The surface that this binder covers is a stretch of β-strands with loops along its edge, on a DUF1573 domain-containing protein from unclassified Alistipes. The strands present aromatic and aliphatic side chains interspersed with charged ones, so a partner must combine nonpolar packing with well-placed polar groups. The binder is a helical miniprotein of 70 residues.

Target sequence: MKKTALLILLTIGSLLAHAQQPPAEGGAVLGFETAKIDLGKVSKDEPKIIKFVYSNTGTKPLLITNVDVSCGCIAPEWSKQPLLPDRQDAITVRFDPRTKQGYTLLSLYVKSNSANGLQIVRIQAEVE

Starting binder: SIIDIIAEILFSIALILRDAKRRGDKERWREYMELYTYLLERLYILGSESEEGRRIFRSPREFYERVVDN

This is the structural model for those sequences.
């Protein structure tokens, strides 16, 4: 009975220690300040510059490897240098609304070495 | 496959969008443009996870421009 109780205590202690351990280390983690920017009403004659601010909330350097776009009307630009943990940067997006009319919803597909994988950010506008 | 089904739905929505644009139906345009965009995002995600999807979905811009802006 004493040996059985001791064994149970050791197993419970191991379970508690496991449950209280930090989350698994994932490496770089890409976090955007906001995933959707609404420009409101936009004139066809006014190109817009939009910045998607992001940070590396992980423990390893973050590298954005590519940004695909849903429309040729947006041109993303991003740093090709690794972003150290706890630092910020931005993807700068040039939006040319001349070919658009009315409700416009555009997607950017941000690829990186992050543990949280592909991230999607969006631009919304009402083009007049 | 799920990828094929979503692609077929996107094609059908694109036809609805073209009709809404031709008729000036702004409310219908908004509703289906939003649906189209979110489904295209899901197709992109699924495509990046499989060999079949990567073959079909090489460029979301090319797919959008060919179907919606045509």
């Amino acid at each position: 009975m004493k040996k059985t109780a001791l064994l149970i205590l050791l197993t419970i202690g191991s379970l508690l220690a496991h449950a209280q351990q930090p989350p698994a280390e994932g490496g770089a983690v890409l976090g955007f300040e906001t995933a959707k920017i609404d420009l409101g009403k936009v004139s066809k004659d006014e190109p817009k510059i939009i910045k998607f601010v992001y940070s590396n909330t992980g423990t390893k350097p973050l590298l954005i490897t590519n940004v695909d776009v849903s429309c040729g009307c947006i041109a993303p630009e991003w740093s090709k240098q690794p972003l150290l943990p706890d630092r910020q940067d931005a993807i700068t997006v040039r939006f040319d609304p001349r070919t658009k009319q009315g409700y416009t919803l555009l997607s950017l597909y941000v690829k990186s070495n992050s543990a949280n994988g592909l991230q999607i950010v969006r631009i919304q506008a009402e083009v007049e | 496959s799920i990828i094929d089904i979503i692609a077929e739905i996107l094609f059908s929505i694109a036809l609805i969008l073209r009709d809404a644009k031709r008729r000036g139906d702004k409310e219908r345009w908004r509703e289906y443009m939003e649906l189209y965009t979110y489904l295209l995002e899901r197709l992109y995600i699924l495509g990046s996870e499989s060999e079949e999807g990567r073959r079909i979905f090489r460029s979301p811009r090319e797919f959008y421009e060919r179907v919606v802006d045509n």

All structures and outcomes here are computational predictions, and none has been tested in the laboratory.

At the start, binder helix 2 lies across the strands. Its Trp29, Arg30, Met33 and Glu34 gather around target Tyr103, its Glu41 forms a salt bridge with target Arg122, and its Tyr44 reaches target Asp68 and Lys111. Helix 3 meets the target loops around Gly72 and Lys100.

Each step makes substitutions in the baseline, the best binder so far. They are carried forward only if the variant improves on it.

## Step 1: Glu34 and Tyr44

E34Q with Y44I is predicted to bind far worse. In the baseline, binder Glu34 hydrogen-bonds to target Tyr103. Binder Tyr44 rests against target Tyr109 and Leu118 and hydrogen-bonds to target Asp68 and Lys111. Isoleucine has neither the reach nor the hydroxyl to do this, a plausible cause, but the variant cannot be placed reliably on the target, so its contacts are unknown.

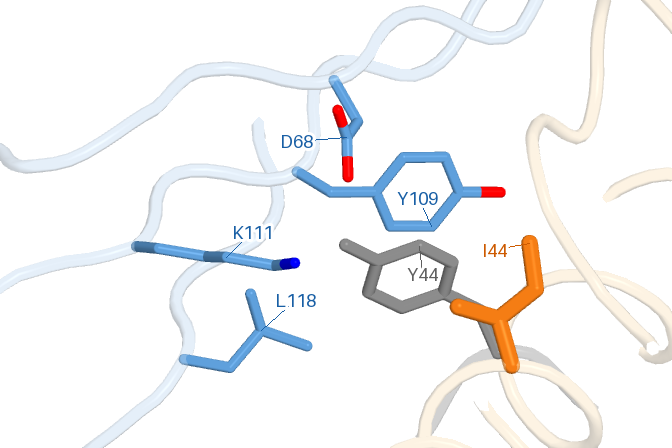
Y44I is overlaid on the baseline pose near target Asp68, Tyr109, Lys111 and Leu118, with the old side chain gray, the new one orange and target residues blue. Only one of the repeated predictions is pictured each time, with dashes for its possible hydrogen bonds; the text counts only contacts that most of the models share.

## Step 2: Along helix 2

The combination of E34K, T37L, L40F and R42M is computed to be strongly unfavorable, and yields no trustworthy complex. Binder Thr37 normally hydrogen-bonds to the backbone of target Leu105, which a leucine side chain cannot do. Binder Leu40 only grazes target Tyr109, and binder Arg42 has no lasting partner. Added bulk at 37 and 40 or the charge reversal at 34 could each contribute.

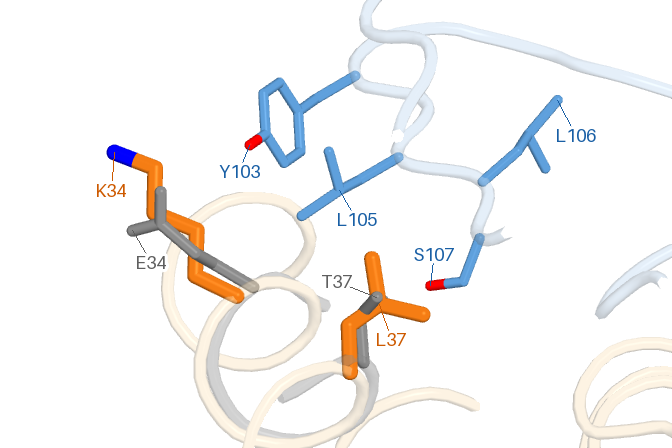
T37L and E34K are overlaid on the baseline pose beside target Tyr103, Leu105, Leu106 and Ser107.

## Step 3: Helices 2 and 3

Y38M, E41Q, R61M and D69E together are expected to reduce affinity. Binder Met38 loses the tyrosine's packing against target Leu105 and Arg122. Binder Gln41 still hydrogen-bonds to that arginine, but a neutral amide cannot form a salt bridge. Binder Met61 touches target Ser70 and gives up the backbone bond to target Val69, while binder Glu69 keeps the salt bridge to target Lys100. The cost may be spread over several of these losses.

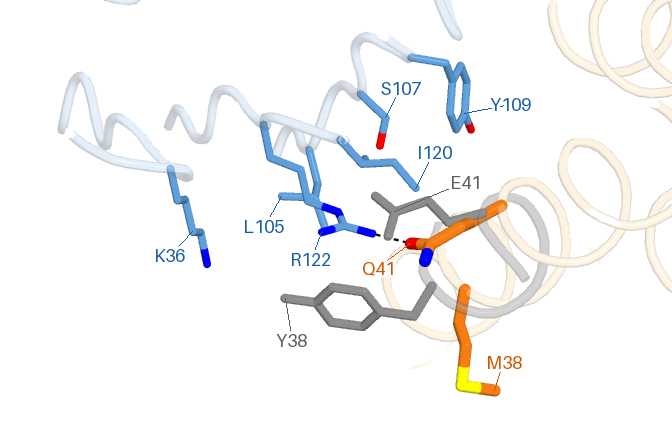
E41Q and Y38M are shown with target Leu105, Ser107, Tyr109, Ile120 and Arg122.

## Step 4: Leu40 and Arg61

With L40A and R61F, predicted binding is improved, and this variant becomes the baseline. Binder Ala40 brushes target Tyr109 much as leucine does, and binder Phe61 gives up the arginine's contacts with target Val69, Cys71 and Gly72. Binder Thr37 also loses its hydrogen bond, and binder Tyr38 its packing. The contacts do not explain the gain.

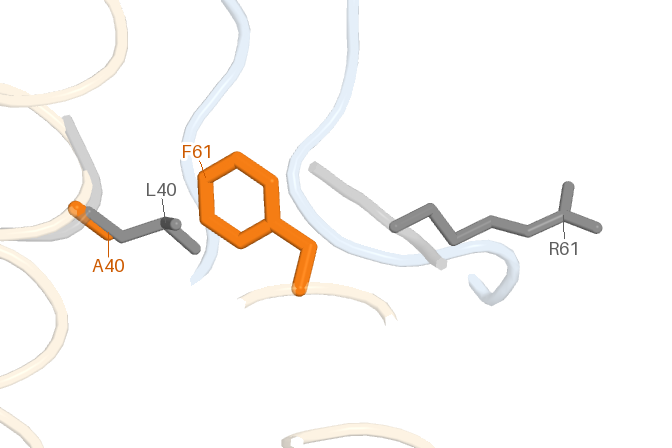
R61F and L40A are shown with the old binder overlaid on the new pose and no target residue close enough to draw.

## Step 5: Arg30 and Glu34

R30D with E34K underperforms in silico. Both substitutions reverse a charge on helix 2, and neither new residue keeps its contact with target Tyr103. The binder shifts: its Trp29 and Met33 lose interactions with that tyrosine, while its Lys21 finds the backbone of target Gln101 and Tyr103. These new hydrogen bonds apparently do not compensate for the disrupted cluster.

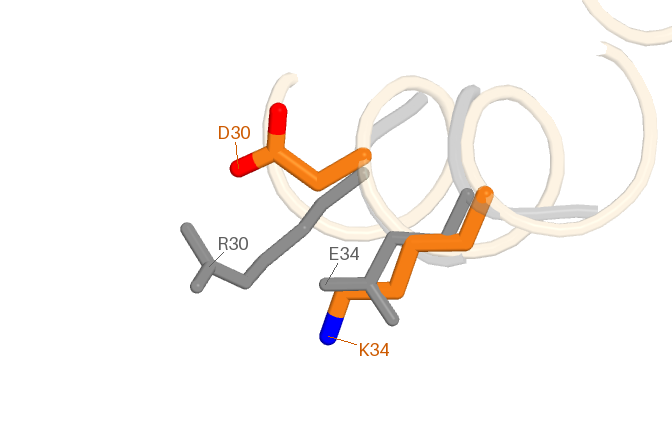
E34K and R30D are shown with the old binder overlaid on the new pose and no target residue within drawing range.

## Step 6: Glu34 and Tyr44 again

E34L and Y44K are expected to reduce affinity greatly, and no dependable binding mode emerges. Leucine at binder position 34 cannot make the side-chain hydrogen bond to target Tyr103. Lysine at 44 removes the ring and would bring a positive charge near target Lys111, which may outweigh any attraction to target Asp68.

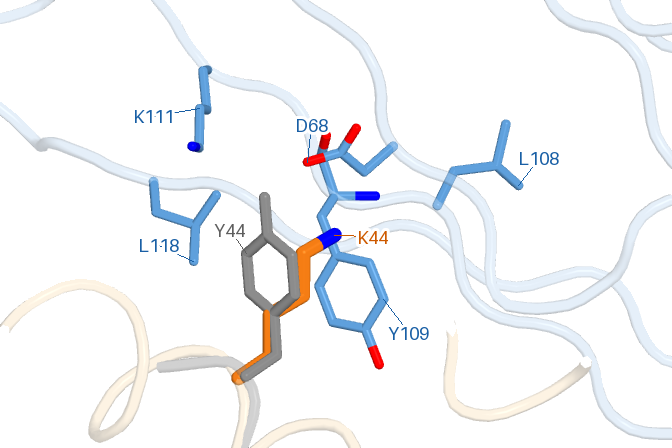
Y44K is overlaid on the baseline pose among target Asp68, Tyr109, Lys111 and Leu118.

## Step 7: Trp29, Arg30, Ala40 and Tyr44

The variant carrying W29Y, R30D, A40L and Y44L is predicted to bind far worse. Its placement is too uncertain to read contacts from. In the baseline, binder Trp29 and Arg30 lie against target Tyr103, so this patch and the one around binder Tyr44 are altered at once. Leucine keeps position 44 hydrophobic, but probably cannot replace a flat ring whose hydroxyl reaches target Asp68.

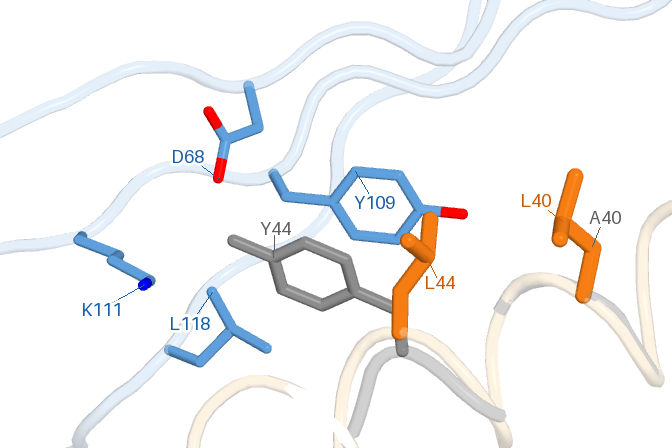
Y44L and A40L are overlaid on the baseline pose with target Asp68, Tyr109, Lys111 and Leu118.

## Step 8: Arg30, Glu34, Ala40 and Tyr44

Predicted binding is sharply reduced by R30A, E34P, A40S and Y44H, again without a reliable complex. Proline lacks a backbone NH and may distort helix 2 beside target Tyr103. Histidine is aromatic but shorter than tyrosine, and may fall short of target Asp68. Every replacement of binder Tyr44 so far accompanies a large loss, though always alongside other substitutions.

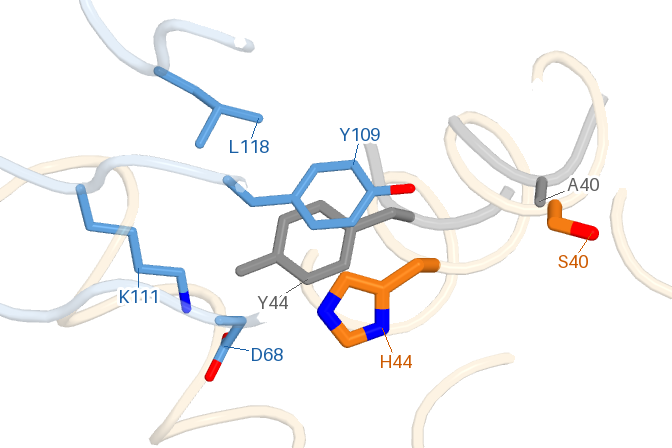
Y44H and A40S are overlaid on the baseline pose near target Asp68, Tyr109, Lys111 and Leu118.

## Step 9: Across the three helices

I3V, W29F, A40L and F61K jointly outperform the baseline in silico and are all carried forward. Binder Lys61 hydrogen-bonds to the backbone of target Val69, and both it and the restored Leu40 lean on target Ser70. Binder Phe29 stays against target Tyr103 without tryptophan's hydrogen bond, while binder Val3 makes no stable contact.

Elsewhere, binder Lys21, Phe57 and Asp69 gain packing against target Gln101, Tyr109 and Lys100 respectively, although binder Ile45 leaves target Ile120. Broader coverage of the loops may explain the gain, but no single substitution can be credited.

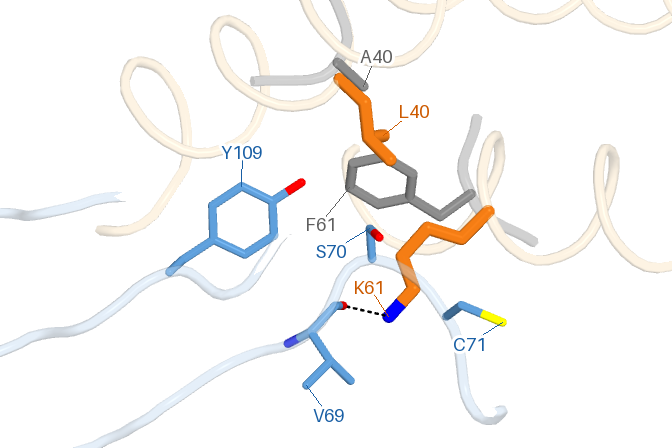
F61K and A40L are shown with target Val69, Ser70, Cys71 and Tyr109.

## Step 10: Pro60 and Tyr64

P60V and Y64F are expected to enhance affinity, and both enter the baseline. Binder position 60 has no persistent target contact before or after, and position 64 only skims target Lys100. Binder Thr37 gains packing against target Arg122, while binder Glu41 lets go of target Ser107. These changes offer no clear explanation, though replacing a proline could alter how helix 3 settles.

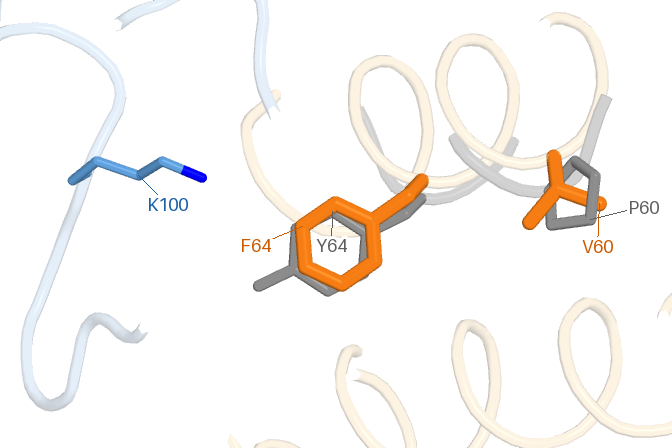
Y64F and P60V are shown with target Lys100.

## Step 11: Ile5 and Glu65

I5T with E65R leaves predicted binding essentially unchanged, so the baseline stays. Binder position 5 is off the interface. Binder Arg65 loses the glutamate's hydrogen bond to the backbone of target Gly72, which suggests that this bond contributes little.

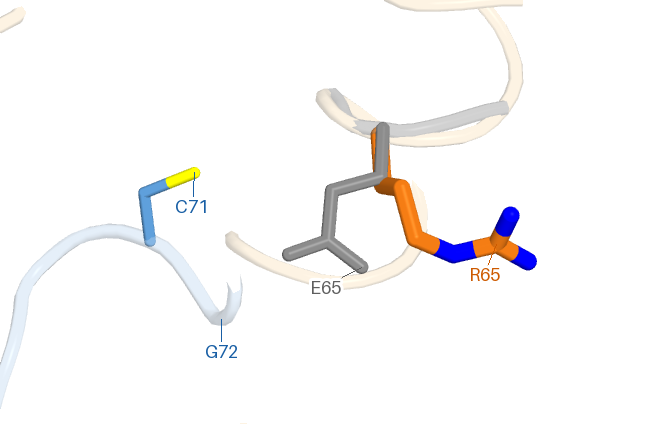
E65R is shown beside target Cys71 and Gly72.

## Step 12: Ile5 and Ser50

I5T paired with S50T is computed to be about neutral. These binder positions, in helix 1 and a loop, have no regular contact with the target in either form, consistent with their tolerance of change.

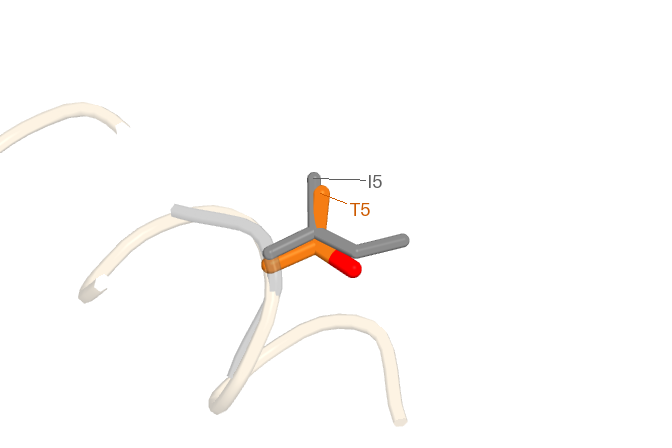
I5T is shown with no target residue near enough to draw.

## Step 13: Glu31 and Glu34

E31Y with E34Q performs about as well as the baseline in silico. Binder position 31 stays clear of the target, and binder Gln34 keeps both the packing and the hydrogen bond with target Tyr103. A negative charge thus seems unnecessary at 34. This points toward Y44I as the cause of the loss in step 1, although the baseline differs.

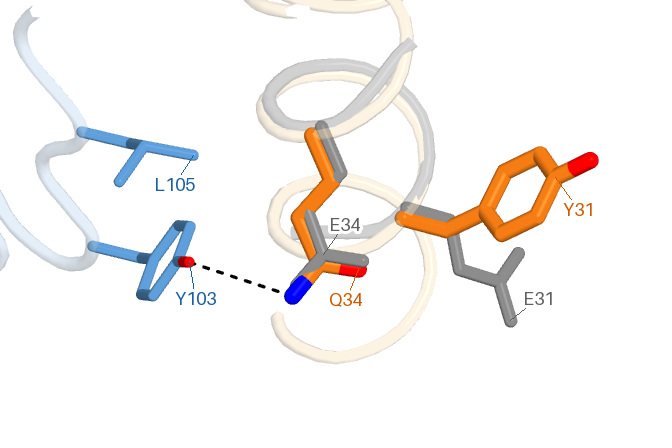
E34Q and E31Y are shown with target Tyr103 and Leu105.

## Step 14: Leu40 and Asp69

L40F and D69E together are predicted to bind far worse. Yet binder Phe40 still meets target Ser70, and binder Glu69 retains the packing and salt bridge with target Lys100, so the contacts leave the loss unexplained. Both side chains are larger and might strain the fit. Each also appears in an earlier unfavorable variant, but neither is tested alone.

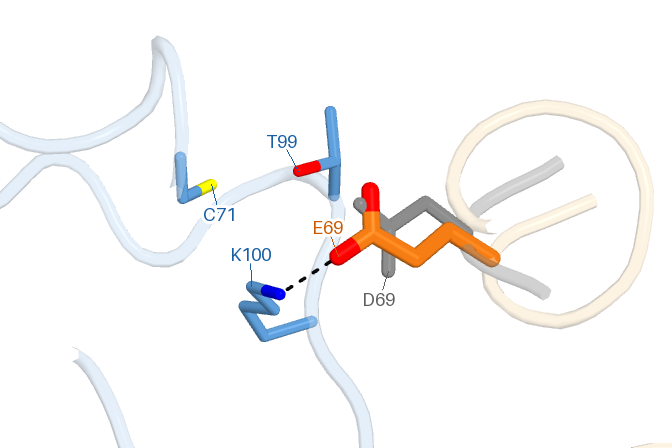
D69E is shown with target Cys71, Thr99 and Lys100.

## Step 15: Lys21 and Glu41

K21G with E41R is computed to be highly unfavorable, and the binder finds no convincing position. In the baseline, binder Glu41 lies against target Tyr109 and Ile120 and pairs with target Arg122. Arginine would put like charges together there, a likely source of repulsion. Glycine at binder position 21 also removes the side chain that touches target Gln101 and may loosen helix 1.

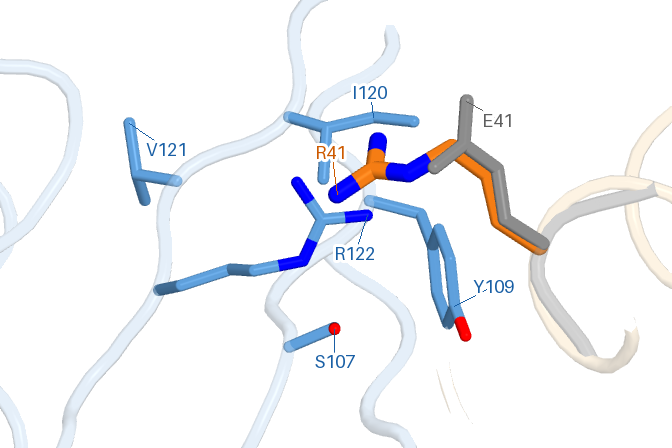
E41R is overlaid on the baseline pose near target Ser107, Tyr109, Ile120 and Arg122.

## Step 16: Phe29 and Arg30

After F29W and R30G, predicted binding is about the same. Binder Trp29 regains its hydrogen bond to the backbone of target Tyr103, while binder Gly30 hardly reaches that residue. Either the arginine's packing matters little, or its loss is offset, perhaps by the hydrogen bonds that also return from binder Thr37 and Glu41 to target Leu105 and Ser107.

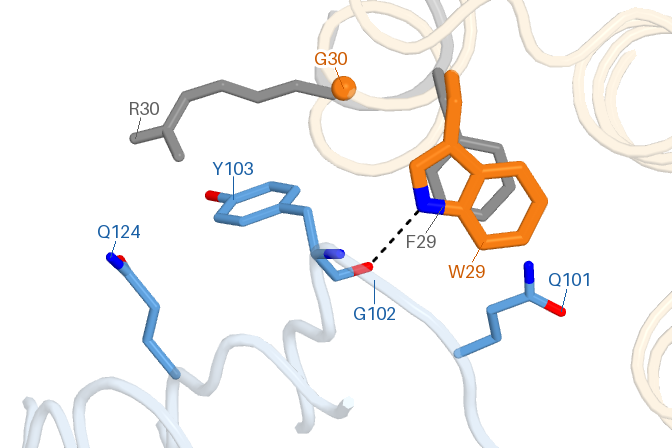
F29W and R30G are shown with target Gln101, Gly102, Tyr103 and Gln124.

## Step 17: Glu34 and Lys61

E34F and K61R are expected to have little effect on affinity and are not kept. Binder Phe34 exchanges the contacts with target Tyr103 for nonpolar packing against target Leu105. Binder Arg61 preserves the lysine's interactions with target Val69 and Ser70 and also reaches target Cys71. The hydrogen bond at 34 appears replaceable, and either long basic residue seems acceptable at 61.

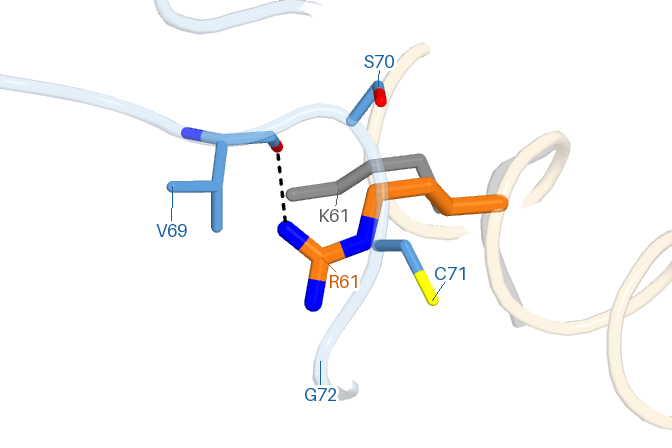
K61R is shown with target Val69, Ser70, Cys71 and Gly72.

## The final design and what the predictions favor

The best design is the baseline reached in step 10, which has a confidently modelled interface and is predicted to bind far better than the start. Its net substitutions are I3V, W29F, P60V, R61K and Y64F, with position 40 back at leucine.

Final binder: SIVDIIAEILFSIALILRDAKRRGDKERFREYMELYTYLLERLYILGSESEEGRRIFRSVKEFFERVVDN

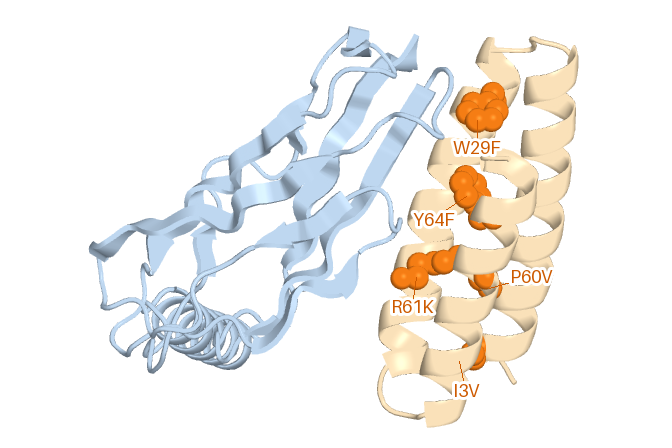
The final complex is shown with the target pale blue, the binder pale orange and the side chains that differ from the start as orange spheres.

The predictions favor a helix laid across the strands, with binder Tyr44 and Glu41 as its likely anchors. Tyrosine offers a ring to target Tyr109, Lys111 and Leu118 and a hydroxyl to target Asp68, while glutamate complements target Arg122. Around target Tyr103, they favor an aromatic residue at binder position 29, supported by Met33. Binder position 34 is more permissive, accepting glutamate, glutamine or phenylalanine.

Toward the loops, the favored binder sets Leu40 against target Ser70, lysine or arginine at 61 by the backbone of target Val69, and Asp69 opposite target Lys100. Binder Val60 and Phe64 are favored as a pair despite little direct contact.

The changes to avoid are replacing binder Tyr44, removing or reversing the charge at 41, reversing the charges at 30 and 34 together, enlarging 40 and 69 together, and putting proline within helix 2. Because every step combines substitutions, each of these preferences remains an inference from predicted binding.